# Shaping a minibinder for an Asgard Roadblock/LAMTOR2 protein

The target is a Roadblock/LAMTOR2 domain-containing protein from the Asgard group.

Target sequence: MSQKIQDLTEILRGLEQGSDVMGSALVTDKGQLICASLHSDVDERAVAAMGAAMLSIGTRVGKVLNSGEMESIEIDGEDSLVIVRHIGKTILIATAPPDAKVGLIDFEIDKAQEEIENLL

Starting binder sequence: MGKIEVPVEVEYQGKPVTVKFTWINADPKKAEKLQKLHKKKLLKLVAILEASPEEGERALKELQ

Structure prediction before any mutation:
Amino acid sequence: MSQKIQDLTEILRGLEQGSDVMGSALVTDKGQLICASLHSDVDERAVAAMGAAMLSIGTRVGKVLNSGEMESIEIDGEDSLVIVRHIGKTILIATAPPDAKVGLIDFEIDKAQEEIENLL
Amino acid sequence: MGKIEVPVEVEYQGKPVTVKFTWINADPKKAEKLQKLHKKKLLKLVAILEASPEEGERALKELQ
């Protein structure tokens, strides 16, 4: 594992340990997994593909309507909260309990985003 | 520094899911109009992606 990938993975572990985030993954804008800190009951490849597809939709809509740059997607489900954040050429996908405070998670993701951008 | 947030309510596998899309660097004078248009198109695309990722990509090409 390269030092960059180890450093990115440690950022994801910090996000999990410092917040209500249950797990996270960093993927390319084509849905390829870069690194992850996810629990074993989560299909990392399915999460990566879904996150990339959702951001692709938002990016295309923003382009067609000249509505700016796709930044994030928040998925509020009955069983979980999923936050998808566009970071440079990568996508951060974080999962959390359905009753998590989104504002607190956004704050922690903002911190992780800065660290990730410094390594990319 | 325009920010557009569009919440979309969908049904996935019989359960309600709210999906909020956020764009930045949008023209703030157009935010309300763009928010309405984004919601309509996003609802259609999310429904297609629930059924088939391949058909979702085809639908994205139709937005061009």

All structures and binding effects here are computed rather than measured, so they may be mistaken.

## The paired strands

Is the mutant with I24->F and L49->I predicted to bind more strongly or more weakly than the starting design, the first baseline? More weakly. Binder I24, in the second strand, makes backbone hydrogen bonds with target E69 and rests against E71, while binder L49, in the first helix, only grazes target I57. The mutant cannot be placed reliably on the target. Losing a strand-friendly branched residue at 24 may matter, but the two changes cannot be separated.

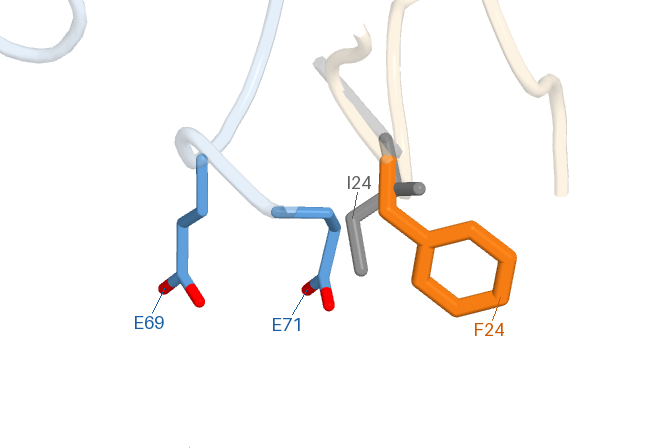
I24->F beside target E69 and E71, with the old side chain gray, the new one orange and the target's residues blue. Dashes in these pictures mark polar contacts in a single prediction; the text counts only contacts that most of the models share.

How would you describe the impact of W23->V and L42->M on predicted binding? Negative, most likely. Binder W23 hydrogen-bonds to the backbone of target G58 and lies against G58, V61, G62, G68, E69 and M70, whereas L42, in the binder's first helix, has no lasting contact. No dependable complex emerges for the mutant. Glycines leave room for a large ring, so a plausible reading is that valine leaves this hollow unfilled, besides lacking a side-chain hydrogen-bond donor.

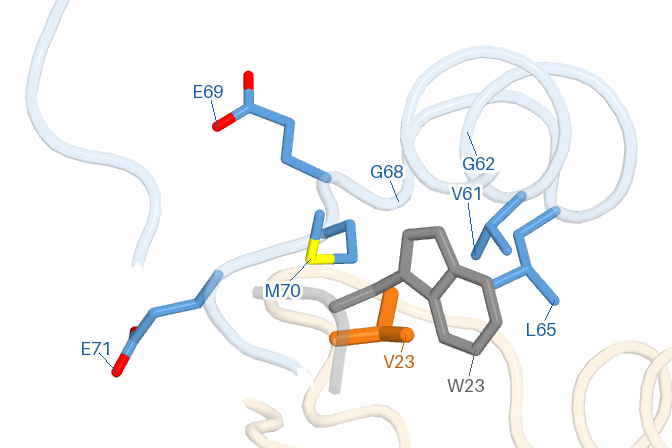
W23->V with target V61, G62, L65 and G68 to E71.

Is the F21->I mutant expected to be a stronger binder? No, a weaker one. Binder F21 reaches from the strand to target M70 and I73, and with isoleucine the binding arrangement becomes uncertain. Both side chains are hydrophobic, which suggests that the site needs the reach and flat face of a ring.

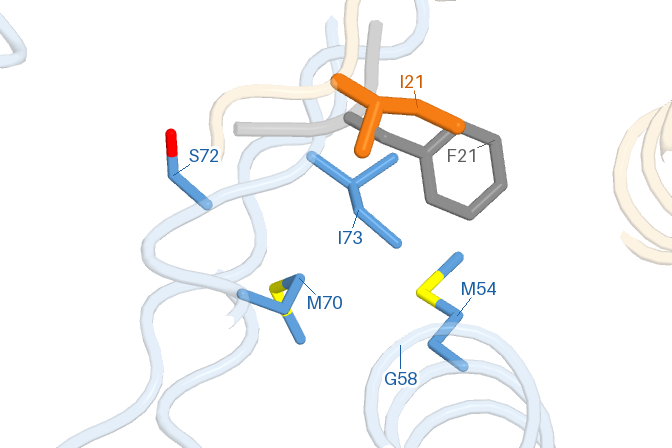
F21->I with target M54, G58, M70, S72 and I73.

## The strand's surroundings and the binder's helices

Briefly, what do K15->R and L34->I do to predicted binding? Very little, and the baseline stays. On the binder's strand, R15 keeps the lysine's contact with target E78 and adds a salt bridge to it. In the first helix, I34 meets target L65 and S67 just as leucine does. Binder H38, however, loses its hydrogen bond to target S67, so small gains and losses may cancel.

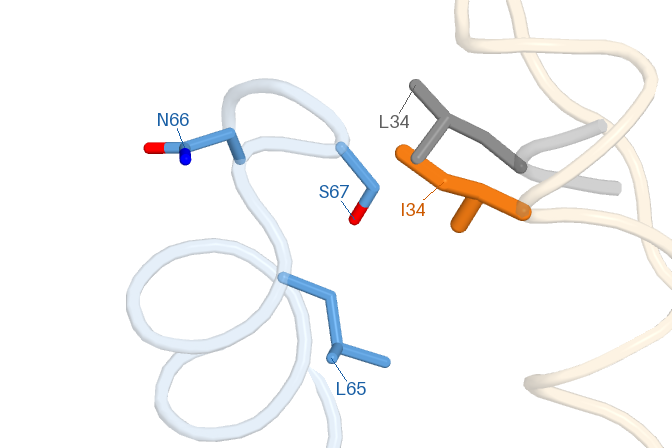
L34->I with target L65, N66 and S67.

How would you characterise the impact of L63->F on the modelled bound state? It is essentially unaltered, so the change is not kept. L63, in the binder's second helix, has no persistent target contact, and phenylalanine merely brushes target V64. Binder L42 also gains a contact with target V61, without evident benefit.

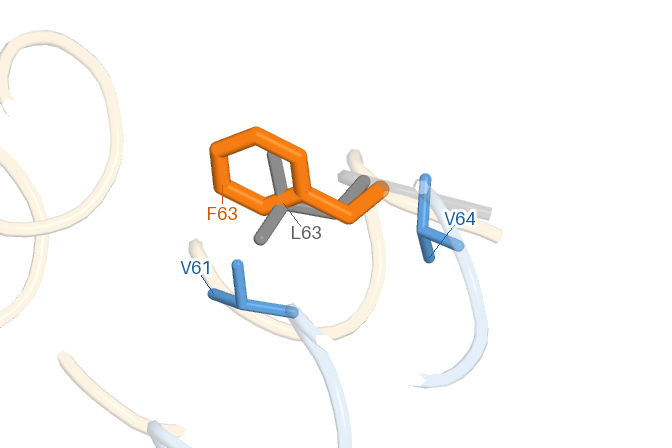
L63->F with target V61 and V64.

Which word fits the T22->Y mutant's predicted binding, stronger or weaker? Weaker. Binder T22 sits within the strand pairing, its backbone hydrogen-bonded to target E71 and S72, and the mutant has no well-defined place on the target. Tyrosine could in principle make the same backbone bonds, so the contacts do not explain the loss. Its bulk may be awkward here.

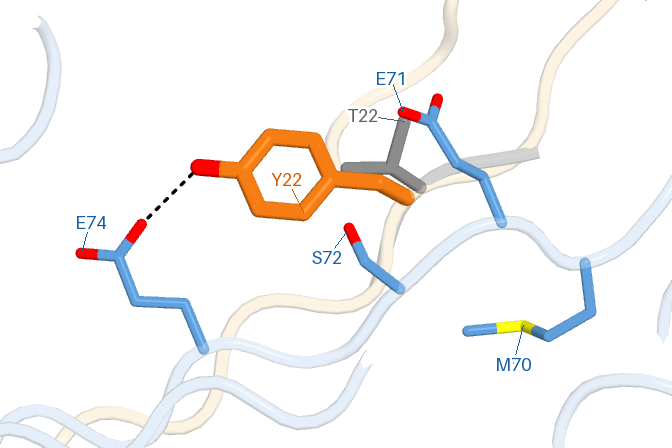
T22->Y with target M70, E71, S72 and E74.

What impact is L60->I expected to have on binding? A negligible one, most likely, and leucine stays. In the binder's second helix, L60 touches target I57 and R60, while isoleucine retains only R60. Binder L42 and Q64 pick up target V61 and V64 respectively, and binder H38 loses V61. The contacts appear to be redistributed without net gain.

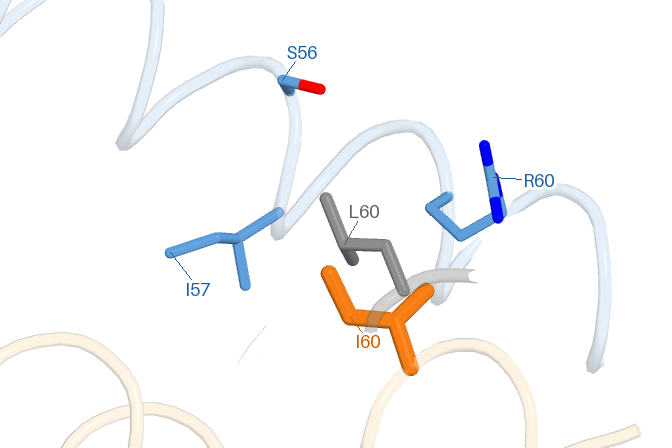
L60->I with target S56, I57 and R60.

Do F21->Q and L45->Q make a stronger binder in the prediction? No, a weaker one. Binder F21 covers target M70 and I73, and L45, in the binder's first helix, covers target I57. With both glutamines, no trustworthy bound structure is found. Burying polar amides against these greasy residues is probably costly, though neither change can be blamed individually.

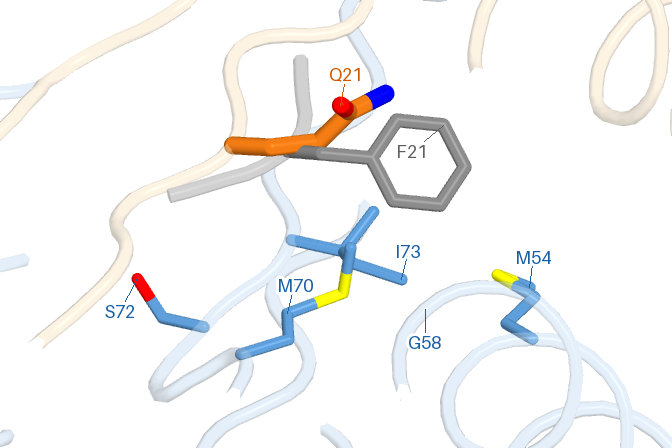
F21->Q with target M54, G58, M70, S72 and I73.

In short, how do K20->N and K61->V affect computed binding? Hardly at all, and neither is kept. Binder N20 preserves the backbone pairing with target E74, but trades the lysine's salt bridge and side-chain contact there for a hydrogen bond to target D76. In the second helix, V61 of the binder loses the lysine's faint touch on target R60. Binder Y12, F21 and L42 gain contacts with target M50, M54 and V61 respectively. The salt bridge thus seems replaceable, at least with these compensations.

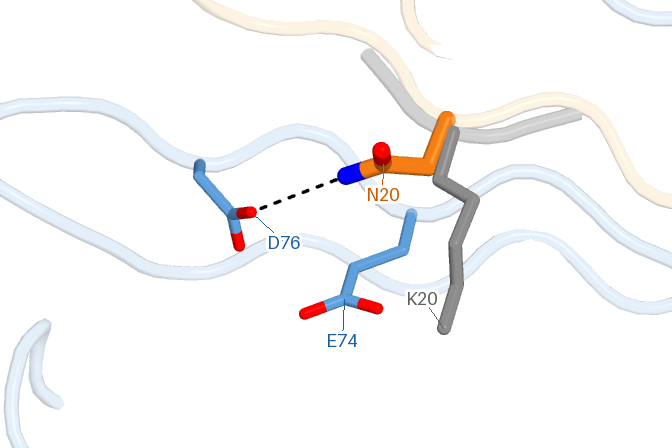
K20->N with target E74 and D76.

## The target's helix and adjoining loop

What do W23->Y and K41->L do to the modelled bound state? They stabilise it, and this mutant becomes the baseline. Binder Y23 keeps the hydrogen bond to target G58 and still lies against G58, G62, E69 and M70, though no longer V61 or G68. Unlike valine, tyrosine preserves both a ring and a donor. In the first helix, position 41 gives up target L65 and lightly meets I57 and V61, a hydrophobic surface that may suit leucine better than lysine.

Elsewhere, binder K30 gains hydrogen bonds to the backbone of target L65 and N66, and binder P16 reaches target E78. Binder V17 loses target G77, and binder H38 loses its links to L65 and S67. The credit belongs to the pair of changes.

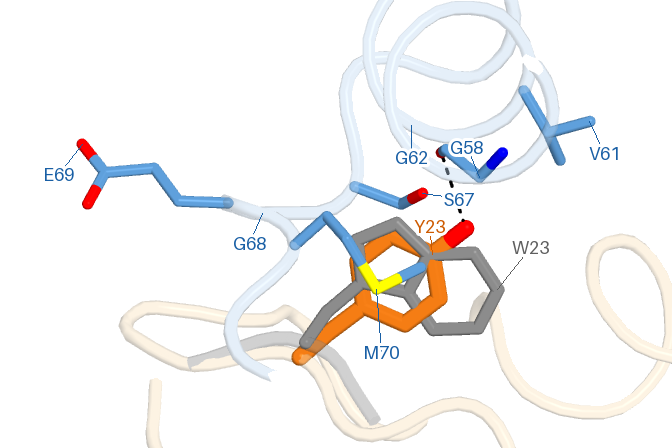
W23->Y with target G58, V61, G62 and S67 to M70.

With L34->F and L63->F together, is predicted binding stronger or weaker? Stronger, and both join the baseline. Binder F34 keeps target L65 and S67 and extends to V61. Binder F63 retains the contact with target I57 that leucine makes in this baseline, but not its backbone hydrogen bonds to S56 and R60. Binder F21 gains target I57, Y23 gains G68, and N25 pairs its backbone with G68, although binder K30 and L60 shed some contacts.

The larger ring at 34 plausibly covers the end of the target's helix better. L63->F alone made little difference, but on an earlier baseline, so the effect of F34 is not isolated.

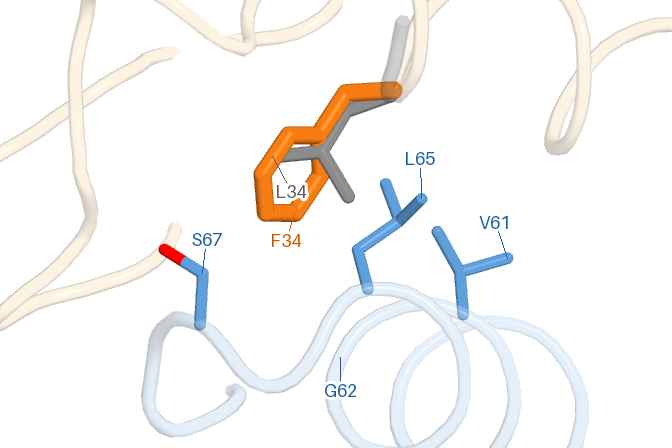
L34->F with target V61, G62, L65 and S67.

How would you describe the effect of A59->G on predicted binding? Negligible, most likely, so alanine remains. A59, in the binder's second helix, only skims target A53, and glycine loses even that. Binder L60 shifts from target A52 to A49, and the salt bridge from binder E57 to target R45 disappears. These peripheral contacts seem to count for little.

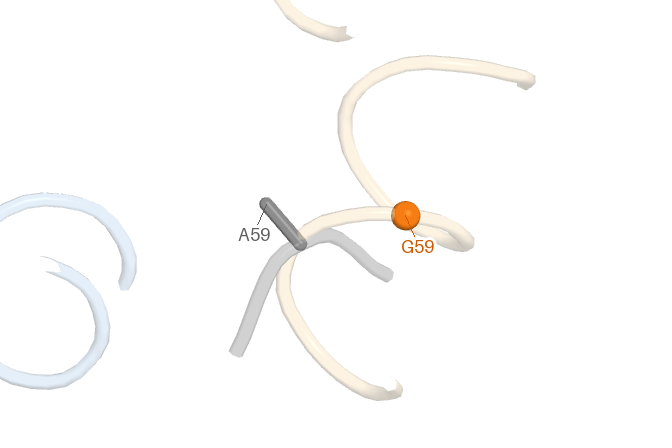
A59->G, with no target residue near enough to be drawn.

## Along the strand and across the helices

Is the mutant with V19->L and K20->L predicted to bind more strongly? No, more weakly. Binder V19 touches target M54 and I75, whereas leucine holds only I75. Binder L20 keeps the backbone pairing with target E74 but loses the salt bridge and side-chain contact. Salt bridges from binder K3 and E57 to target E71 and R45 also go, as does the contact of binder F21 with target I57. The mutant carrying N20 tolerated losing the E74 bridge, so a poorer fit at 19, or the lack of any polar group at 20, may be responsible.

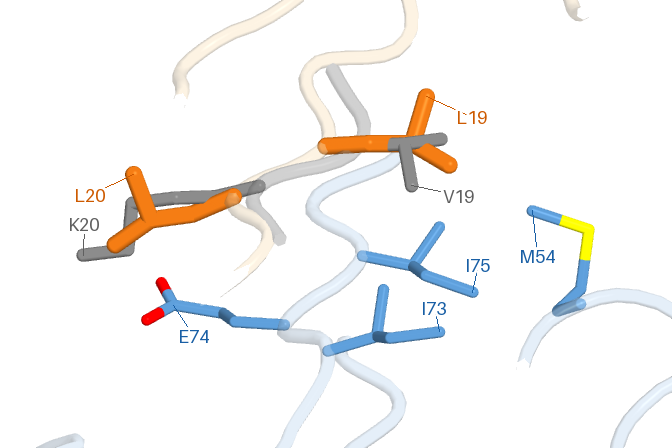
V19->L and K20->L with target M54, I73, E74 and I75.

Briefly, what does A26->P do to computed binding? It impairs it severely. At the end of the binder's strand, alanine and proline both make only glancing contact with target S67 and G68. The damage shows nearby, where binder N25 loses its backbone pairing with target G68 and binder Y23 loses contact with that same glycine. Proline restricts the backbone and lacks an amide hydrogen, so it probably distorts this end of the pairing.

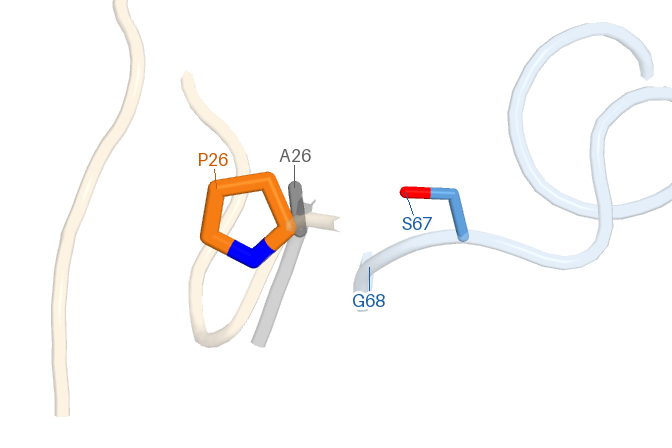
A26->P with target S67 and G68.

How would you characterise the impact of F21->Y on the predicted bound state? It is about as stable as before, and phenylalanine stays. Binder Y21 keeps target G58, M70 and I73, exchanges I57 for M54, and hydrogen-bonds to the M54 backbone. Contacts on the binder's second helix also rearrange. Set beside the mutants carrying isoleucine or glutamine, this suggests that the ring is what matters, with the new bond perhaps just repaying the cost of burying a hydroxyl.

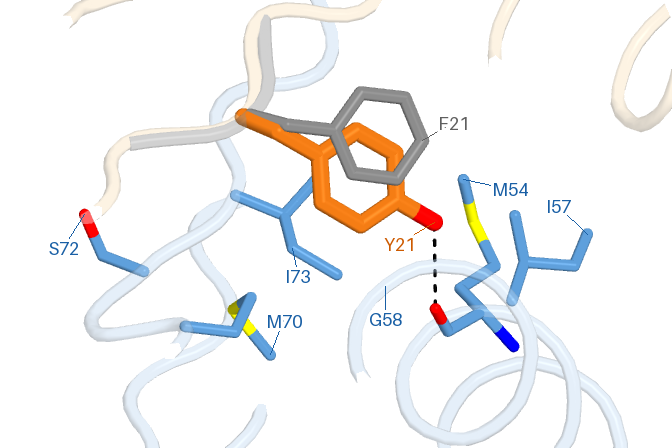
F21->Y with target M54, I57, G58, M70, S72 and I73.

Which word suits the H38->L mutant's expected binding, stronger or weaker? Stronger, and the change is kept. In the binder's first helix, both histidine and leucine rest against target V61. Binder L37 moves from target V64 to L65, and binder L60 gains target A53. Histidine has no hydrogen bond to target S67 in this baseline, so leucine probably helps by replacing an unpartnered polar ring with a side chain that matches valine.

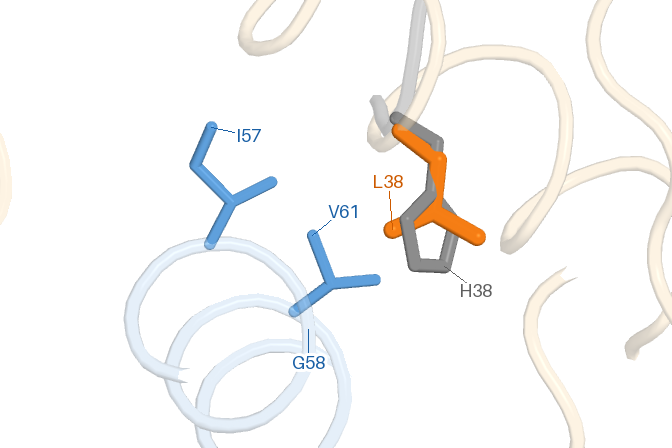
H38->L with target I57, G58 and V61.

## What this target wants from a binder

The best design carries W23->Y, L34->F, H38->L, K41->L and L63->F. It is predicted to bind far better than the starting design, with a confidently modelled interface.

Final binder sequence: MGKIEVPVEVEYQGKPVTVKFTYINADPKKAEKFQKLLKKLLLKLVAILEASPEEGERALKEFQ

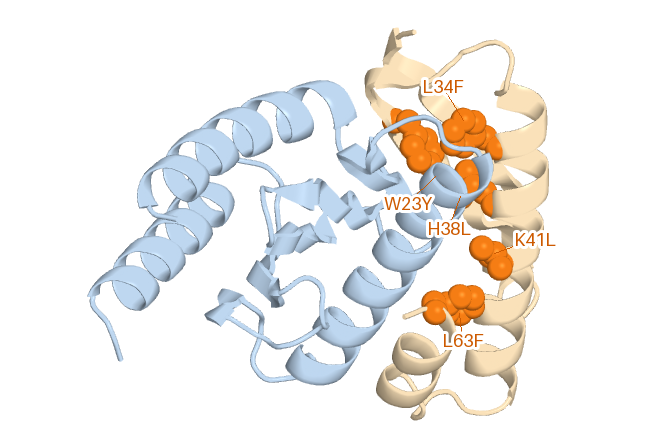
The whole final complex, with the target pale blue, the binder pale orange and side chains that differ from the start as orange spheres.

The predictions favor a binder strand, from T18 to N25, that pairs with the target's backbone between G68 and D76. They favor an aromatic ring at binder 21 against target M70 and I73, and a ring with a hydrogen-bond donor at 23 beside target G58. The branched V19, T22 and I24 are best retained, though only 22 is tested alone, and a polar residue seems to suit 20 near the target's acidic E74 and D76.

They also favor a hydrophobic face on the binder's first helix, with F34, L37, L38, L41, L42 and L45 covering target M54, I57, V61 and L65. The second helix appears more tolerant, and extra polar contacts bring no clear gain. The predictions argue against small or non-aromatic residues at 21 and 23, polar groups against the hydrophobic patch, tyrosine at 22 and, above all, proline at 26.